A nanobody against a bacterial extracellular solute-binding protein

The surface covered by this nanobody, on an extracellular solute-binding protein from Pseudomonadota, combined helices with neighbouring strands and presented charged, aromatic and small nonpolar side chains. All structures and outcomes described here were predicted by modelling and have not been verified by experiment.

Target sequence: MPEAITPNWLGVDVYSTVLAYRADKFKDNGPKSWADFWDVKKFPGRRCLRRSPLDTLEQALLADGVPLDKLYPLDVDRAFKSLDKIKPHINIWWTSGAQAMQAIQSGDVDMISTWNGRAQAAKDGGAPVTIVWNQGLYSIEGWGIPKGTPRADAAKQFVRFCADAKRQALLTRTLAYGPTNKKAFETISKERATLLPTAPDNIRDMKLPSPQWWEANRQKVTERFNSWIIS

Starting nanobody: QVKLQESGGGLVQPGESLTLSCAVSVRLFDFHRLGWYRQAPGKQREMVASITIIGITNYLDSVKGRFTVSRDNTKNTVKLQMNSLKPEDTAIYYCNARFKDPGEYEDYWGQGTQVTVSS

Computed backbone of the complex, before any changes:
Amino acid sequence: MPEAITPNWLGVDVYSTVLAYRADKFKDNGPKSWADFWDVKKFPGRRCLRRSPLDTLEQALLADGVPLDKLYPLDVDRAFKSLDKIKPHINIWWTSGAQAMQAIQSGDVDMISTWNGRAQAAKDGGAPVTIVWNQGLYSIEGWGIPKGTPRADAAKQFVRFCADAKRQALLTRTLAYGPTNKKAFETISKERATLLPTAPDNIRDMKLPSPQWWEANRQKVTERFNSWIIS
Amino acid sequence: QVKLQESGGGLVQPGESLTLSCAVSVRLFDFHRLGWYRQAPGKQREMVASITIIGITNYLDSVKGRFTVSRDNTKNTVKLQMNSLKPEDTAIYYCNARFKDPGEYEDYWGQGTQVTVSS
Repeated sequence: MPEAITPNWLGVDVYSTVLAYRADKFKDNGPKSWADFWDVKKFPGRRCLRRSPLDTLEQALLADGVPLDKLYPLDVDRAFKSLDKIKPHINIWWTSGAQAMQAIQSGDVDMISTWNGRAQAAKDGGAPVTIVWNQGLYSIEGWGIPKGTPRADAAKQFVRFCADAKRQALLTRTLAYGPTNKKAFETISKERATLLPTAPDNIRDMKLPSPQWWEANRQKVTERFNSWIIS
Repeated sequence: QVKLQESGGGLVQPGESLTLSCAVSVRLFDFHRLGWYRQAPGKQREMVASITIIGITNYLDSVKGRFTVSRDNTKNTVKLQMNSLKPEDTAIYYCNARFKDPGEYEDYWGQGTQVTVSS
């Protein structure tokens, strides 16, 4: 991924926040966008969102019709107006990945915003969960080398070594390592390719949030969200 | 709910071998790291062996060359092969699965299985 490599940062992991729903409730006719998730008449059911402004403001704007390519800078007032519309219909505001997974896995909720790894784990545990990649928000986790770091060359060398191993795992490419690695990668490749946020069919409909916008705005937006959620 | 269940512990003589097995209720690929910890009476729990989703292993120095951690993704099991067992290996052994969430980790633990190596 070209966006995973910069002079002072190397991306090592990709994950996403996605819409997911219970197929035993909706079959193939569940919500397929955040506008659908906001449409309580067309898609009745118990709803779950993250108790955080991160990803949630983007989802609220997408639900209000903001195109993916025009999300940033976020219109915060518009996002909160959109959140006001859905707030009475949210049954659980989750605070941990474990809580999110439990909520959709147990059937306490019928549709959810969650990290893709947690939705997949619920599905792997036997719950009839469908993951919707459309309008997902993907994130790249990586290692940063602060400017002025002593021995920056050694730190960069170590980060590149780690990234190469993780990059191969993330891309699920077939590599001729050893029988153990080949067996592990073959099993991973057959199931993992369609389940990764980096799969071409999955990532093409997703958006990378602006880390610059969030760095500049996170504290103020979080304070507003925390006041808003309890009002 | 993620559940981990260990098996294969028991009483053995020095120099013998044991295989511990851990059944995991979800796919192993959902976890960043899988592994084994142990806790002897009066001591803190310590990491014995770990294996990542791409097969990178790490071992406590005192067990290197004697213990081997492995994973079977088809059966959703994690195994610890323990060879050349010593009395100092006596402990409760715990299976661990570490889930990576953005910006944090969450650990899941089994109930433990006793390994006793007679002196």

Residues are numbered sequentially along each chain, without an antibody numbering scheme. At the outset, the nanobody's CDR1 loop lay against target Ala121, Asp124 and Ile188, while CDR3 met Asp13, Tyr15, Trp115, Arg118 and Glu141. Each variant was compared with the parent sequence, meaning the best design up to that point, and every swap was made in the nanobody.

1. Arg27→Leu and Phe29→Leu in CDR1, with Lys100→Arg in CDR3, had no clear effect on predicted binding. Leu27 still touched target Asp124 but gave up the salt bridge, and Leu29 replaced the phenylalanine against Ile188. Arg100 kept the lysine's salt bridge to Glu141 and added one to Asp13. The pose shifted, bringing nanobody Ile56 against target Pro7. Gains and losses may have cancelled, and the parent sequence stayed.

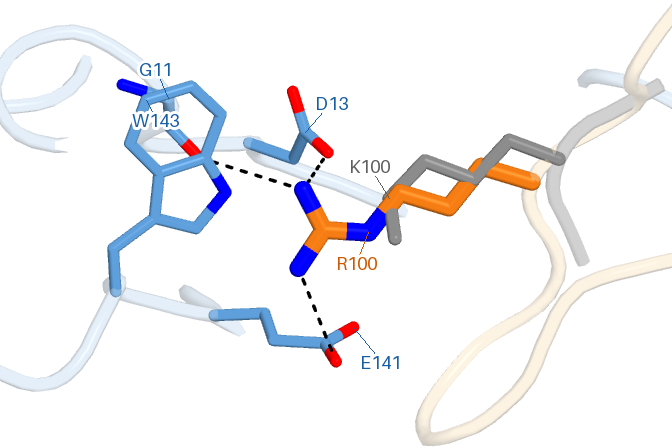
Lys100→Arg near target Asp13, Glu141 and Trp143, with the old side chain in gray, the new one in orange and target residues in blue. Throughout, dashed lines are the polar contacts of just the one model drawn; the description keeps to bonds found in a majority of the models.

2. The variant with Ile53→Val in CDR2 and Pro102→Ala and Tyr108→Phe in CDR3 showed greatly reduced binding in the model, with no reliable placement on the target. In the parent sequence, Ile53 had made no lasting contact, Pro102 had rested against target Tyr15 and Trp115, and Tyr108 had hydrogen-bonded to Arg118. Alanine lacks proline's ring and phenylalanine lacks tyrosine's hydroxyl, so either loss could have contributed. The swaps were discarded.

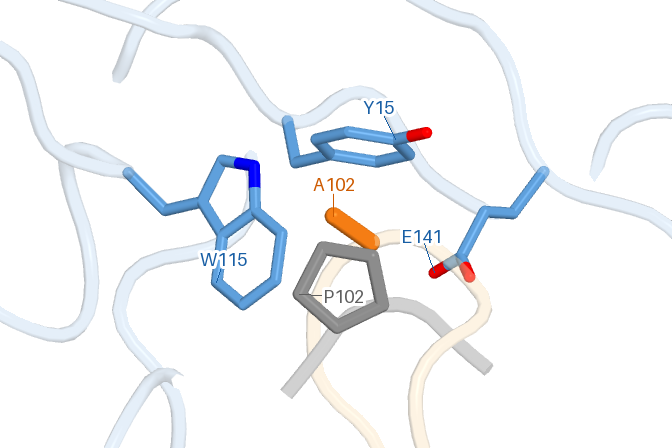
Pro102→Ala beside target Tyr15, Trp115 and Glu141.

3. Val26→Tyr and His32→Lys, both in CDR1, seemed not to matter for predicted binding. Val26 had only grazed target Ala121 and Gly125, whereas the longer tyrosine lay against both and hydrogen-bonded to Gln105. Lys32 formed a salt bridge to Asp13, where histidine had made no stable contact. The pose moved, and the contacts did not explain why these additions brought no advantage. Neither swap was kept.

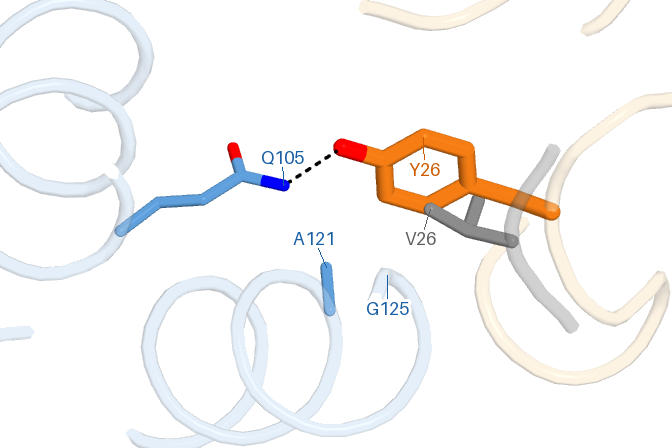
Val26→Tyr with target Gln105, Ala121 and Gly125.

4. Arg27→Tyr together with Pro102→Tyr sharply weakened predicted binding, leaving the nanobody's position uncertain. The first swap removed the charge that had paired with target Asp124. The second put a bulky side chain where the compact proline had fitted against Tyr15 and Trp115. Since variant 1 had tolerated losing the charge at 27, position 102 was the likelier cause, although this was not isolated. The parent sequence was retained.

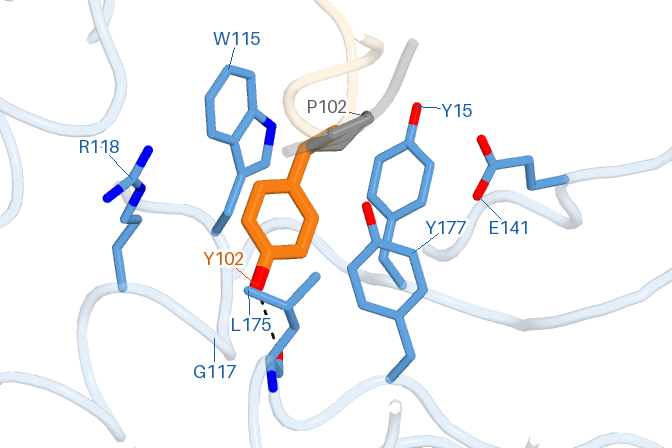
Pro102→Tyr among target residues including Tyr15, Trp115, Arg118 and Tyr177.

5. The variant carrying Asp30→Leu in CDR1 and Gly55→Ser in CDR2 showed improved predicted binding. Asp30 had touched target Ala121 and Asp124, placing like charges close together. The neutral leucine lay against Gln120 and Ala121, plausibly relieving repulsion. Nearby, nanobody Val26 gained contact with Asp124, Arg27 added a backbone hydrogen bond to it, and Phe29 reached Leu195. Position 55 made no persistent contact before or after. This variant became the parent sequence.

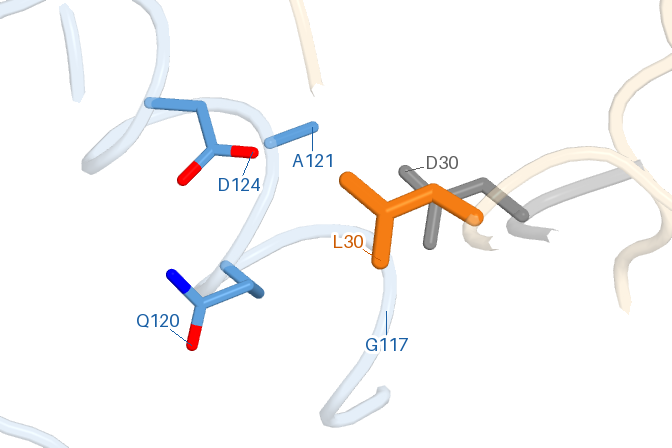
Asp30→Leu next to target Gln120, Ala121 and Asp124.

6. Leu30→Asp, combined with Ile54→Ala in CDR2, seemed to hurt binding in the model. The aspartate again sat close to target Asp124, which in the shifted pose lost its contact with nanobody Val26 and its hydrogen bond and salt bridge with Arg27. Position 54 stayed marginal, brushing Gly178 instead of Ala184 and Ile188. Renewed repulsion in this pose was a plausible cause, and the pair was dropped.

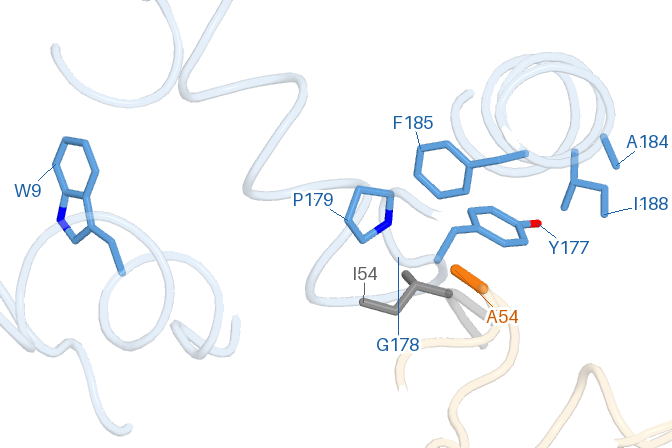
Ile54→Ala with target residues including Gly178, Ala184 and Ile188.

7. Arg27→Lys with Lys100→Tyr severely weakened predicted binding, and no dependable pose emerged. Arg27 had held target Asp124 through packing, a salt bridge and a backbone hydrogen bond, and lysine at least preserved its charge. Tyrosine at 100, however, could not replace the salt bridge that Lys100 made with Asp13 in this parent sequence. That was probably the costlier loss, and neither swap was carried forward.

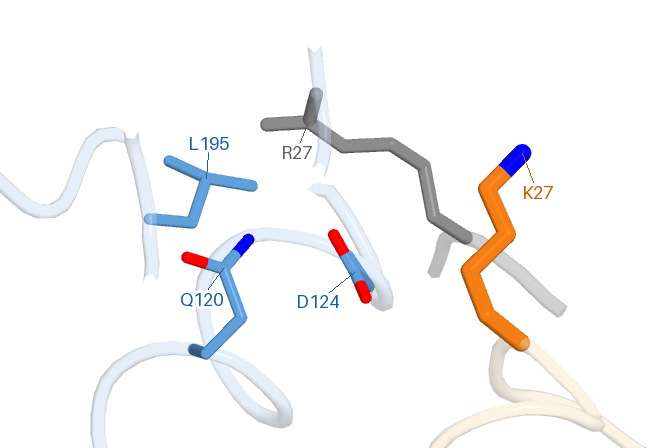
Arg27→Lys near target Gln120, Asp124 and Leu195.

8. The Lys100→Arg, Pro102→Gly variant showed reduced predicted binding. Arg100 paired with target Glu141 instead of Asp13. Gly102 made a backbone hydrogen bond to Tyr15 but lost proline's packing against Tyr15 and Trp115. As the nanobody moved, its Phe99 left target Gly117 and Ala121, while its Ile56 met Leu10. Arg100 had been tolerated in variant 1, which suggested that losing proline's shape and rigidity mattered more. The parent sequence stood.

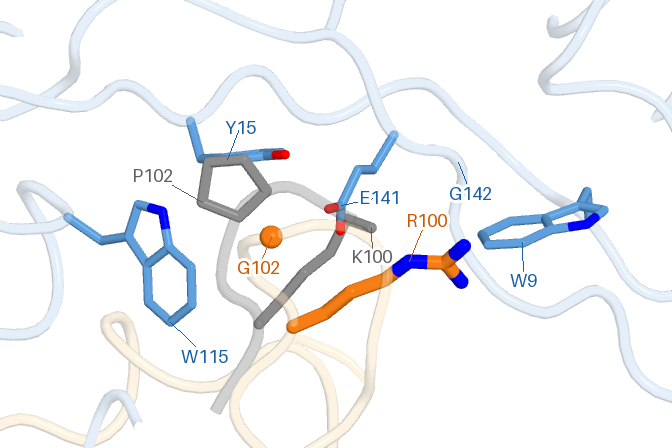
Lys100→Arg and Pro102→Gly with target Tyr15, Trp115 and Glu141, the old nanobody laid onto the new pose.

9. Arg27→Lys, Leu30→Asp and Tyr108→Ile together seemed to help predicted binding. Lys27 only rested against target Asp124, without arginine's polar bonds, and Ile108 gave up the hydrogen bond to Arg118. Asp30 was again near Asp124, but in the altered pose it also formed a salt bridge with Arg192. That partner, not seen in variant 6, may have offset the repulsion. Nanobody Phe99 exchanged Gly117 for Met101, and Phe29 left Leu195. All three swaps entered the parent sequence, with no way to credit one alone.

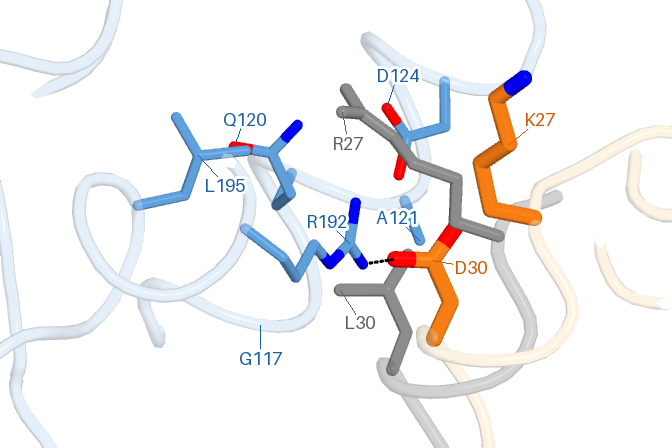
Leu30→Asp and Arg27→Lys with target Ala121, Asp124 and Arg192.

10. Ile54→Ala and Ile56→Glu in CDR2 improved binding in the model. Ile54 had skimmed target Asn181 and Ala184, and alanine lightly touched these along with Tyr177 and Pro179. Position 56 traded a faint contact with Asn181 for one with Pro179. Such marginal contacts did not explain the gain, though removing hydrophobic bulk at the rim may have allowed the accompanying shift in pose. Both swaps were kept, including the Ala54 that had been part of the rejected variant 6.

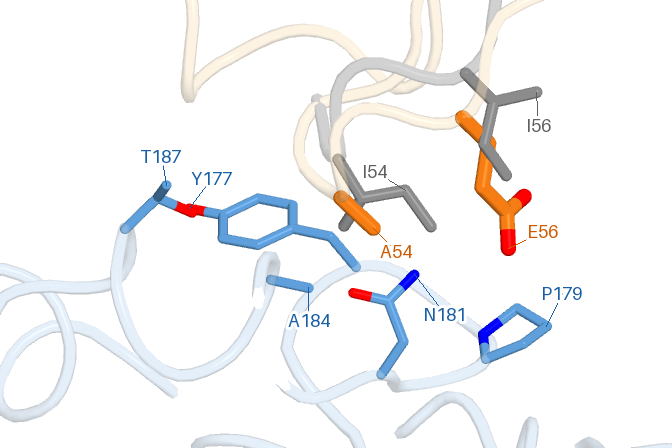
Ile54→Ala and Ile56→Glu beside target Tyr177, Pro179, Asn181 and Ala184.

11. The variant with Phe29→Ser and, in CDR3, Asp101→Ala showed a large drop in predicted binding and could not be placed with confidence. Phe29 had by now settled against target Tyr177 and Arg192, with a backbone hydrogen bond to Tyr177, and serine offered far less packing surface. Asp101 had lain against Trp115 and formed a salt bridge with Arg118, which alanine could not do. Either loss might have sufficed, and the variant was set aside.

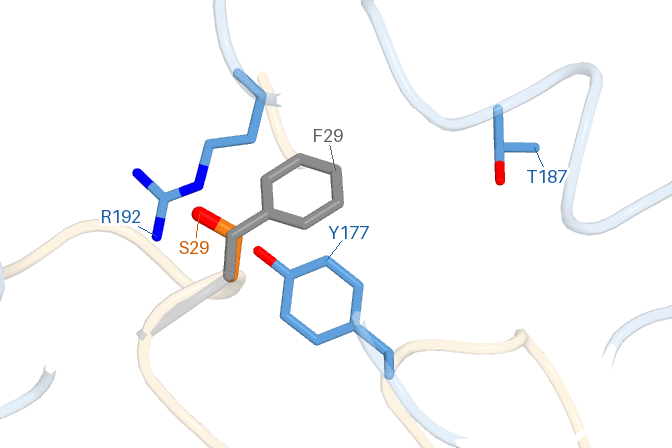
Phe29→Ser with target Tyr177, Thr187 and Arg192, the variant laid onto the earlier design's pose.

12. Phe99→Trp and Asp101→Asn, both in CDR3, seemed to hurt predicted binding badly, yielding no trustworthy pose. Phe99 had fitted against target Met101, Arg118 and Ala121, where tryptophan may have been too large. Asparagine preserved aspartate's size but removed the charge facing Arg118. Their effects could not be separated, and the parent sequence was unchanged.

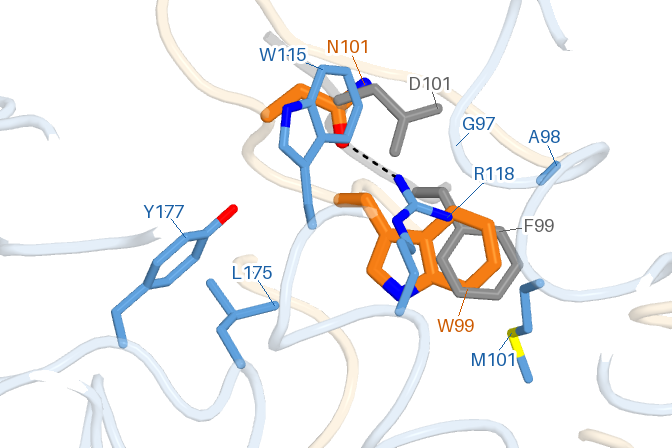
Phe99→Trp and Asp101→Asn with target Met101, Trp115 and Arg118.

13. Val26→Phe, Glu56→Ile and Phe99→Trp greatly weakened modelled binding. Phe26 added target Ala121 to valine's contact with Asp124, while Ile56 lost the light touch on Pro179. Trp99 kept Arg118 and Ala121 but exchanged Met101 for Leu175. The pose changed, bringing nanobody Ile53 onto target Arg173 while Lys27 lost Asp124 and Asp30 lost both Ala121 and Asp124. The added aromatic bulk may have displaced CDR1, consistent with the poor result for Trp99 in variant 12. None of the swaps was retained.

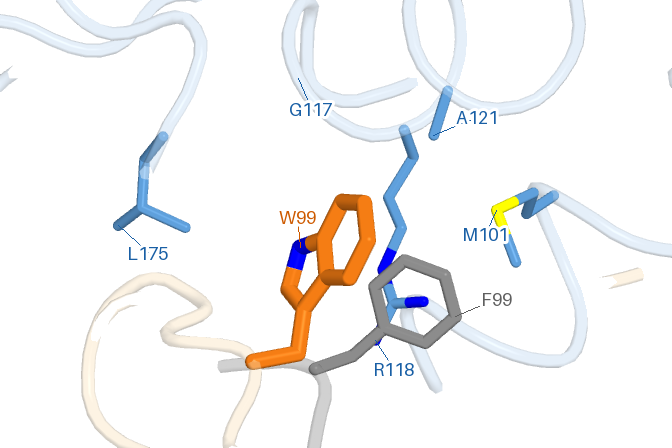
Phe99→Trp against target Met101, Arg118, Ala121 and Leu175.

14. The Val26→Asn, Phe29→Tyr variant showed improved predicted binding. Asn26 replaced valine's packing on target Asp124 with a hydrogen bond to the backbone of Ala121. Tyr29 remained against Arg192, and the backbone hydrogen bond at this position moved from Tyr177 to Arg192. A small polar group and a preserved aromatic ring apparently suited these helical sites, though their contributions were not separated. Both swaps were adopted.

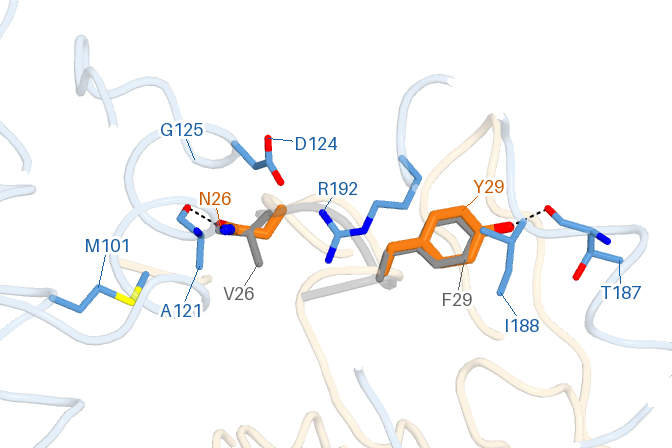
Phe29→Tyr and Val26→Asn with target Ala121, Asp124 and Arg192.

Variant 14 was the best design overall, with a confidently modelled interface and far better predicted binding than the start. It carried Val26→Asn, Arg27→Lys, Phe29→Tyr, Ile54→Ala, Gly55→Ser, Ile56→Glu and Tyr108→Ile, with Asp30 restored.

Final nanobody: QVKLQESGGGLVQPGESLTLSCAVSNKLYDFHRLGWYRQAPGKQREMVASITIASETNYLDSVKGRFTVSRDNTKNTVKLQMNSLKPEDTAIYYCNARFKDPGEYEDIWGQGTQVTVSS

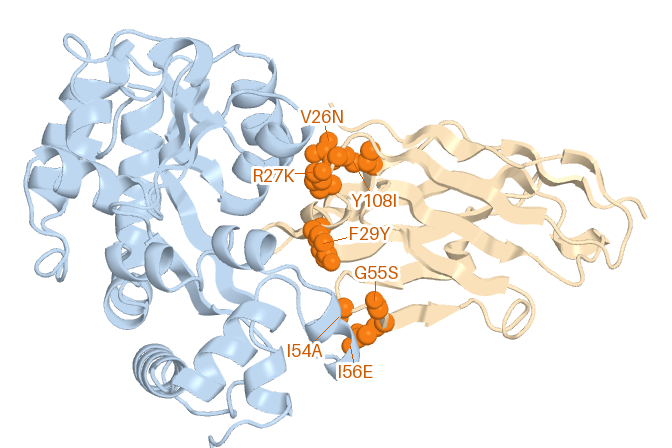
The final complex, with the target in pale blue, the nanobody in pale orange and side chains that differ from the start as orange spheres.

Against this target, the predictions favored conserving the core of CDR3: Phe99 against target Met101, Arg118 and Ala121, a positive side chain at 100 for Asp13, an acid at 101 for Arg118, and proline at 102 against Tyr15 and Trp115. Nanobody Glu106, never varied, also paired with Arg118. In CDR1 they favored a small hydrogen-bonding residue at 26 and an aromatic ring at 29 against target Arg192, while position 27 did not require a salt bridge. Position 30 depended on context: leucine appeared to suit the neighbourhood of Asp124, but aspartate served when it could reach Arg192. At the rim, small or polar CDR2 residues were favored, and Tyr108 was dispensable. The changes to avoid, all judged in combination with other swaps, were enlarging Phe99 to tryptophan, removing the charge at 100 or 101, replacing Pro102 and possibly shrinking position 29 to serine.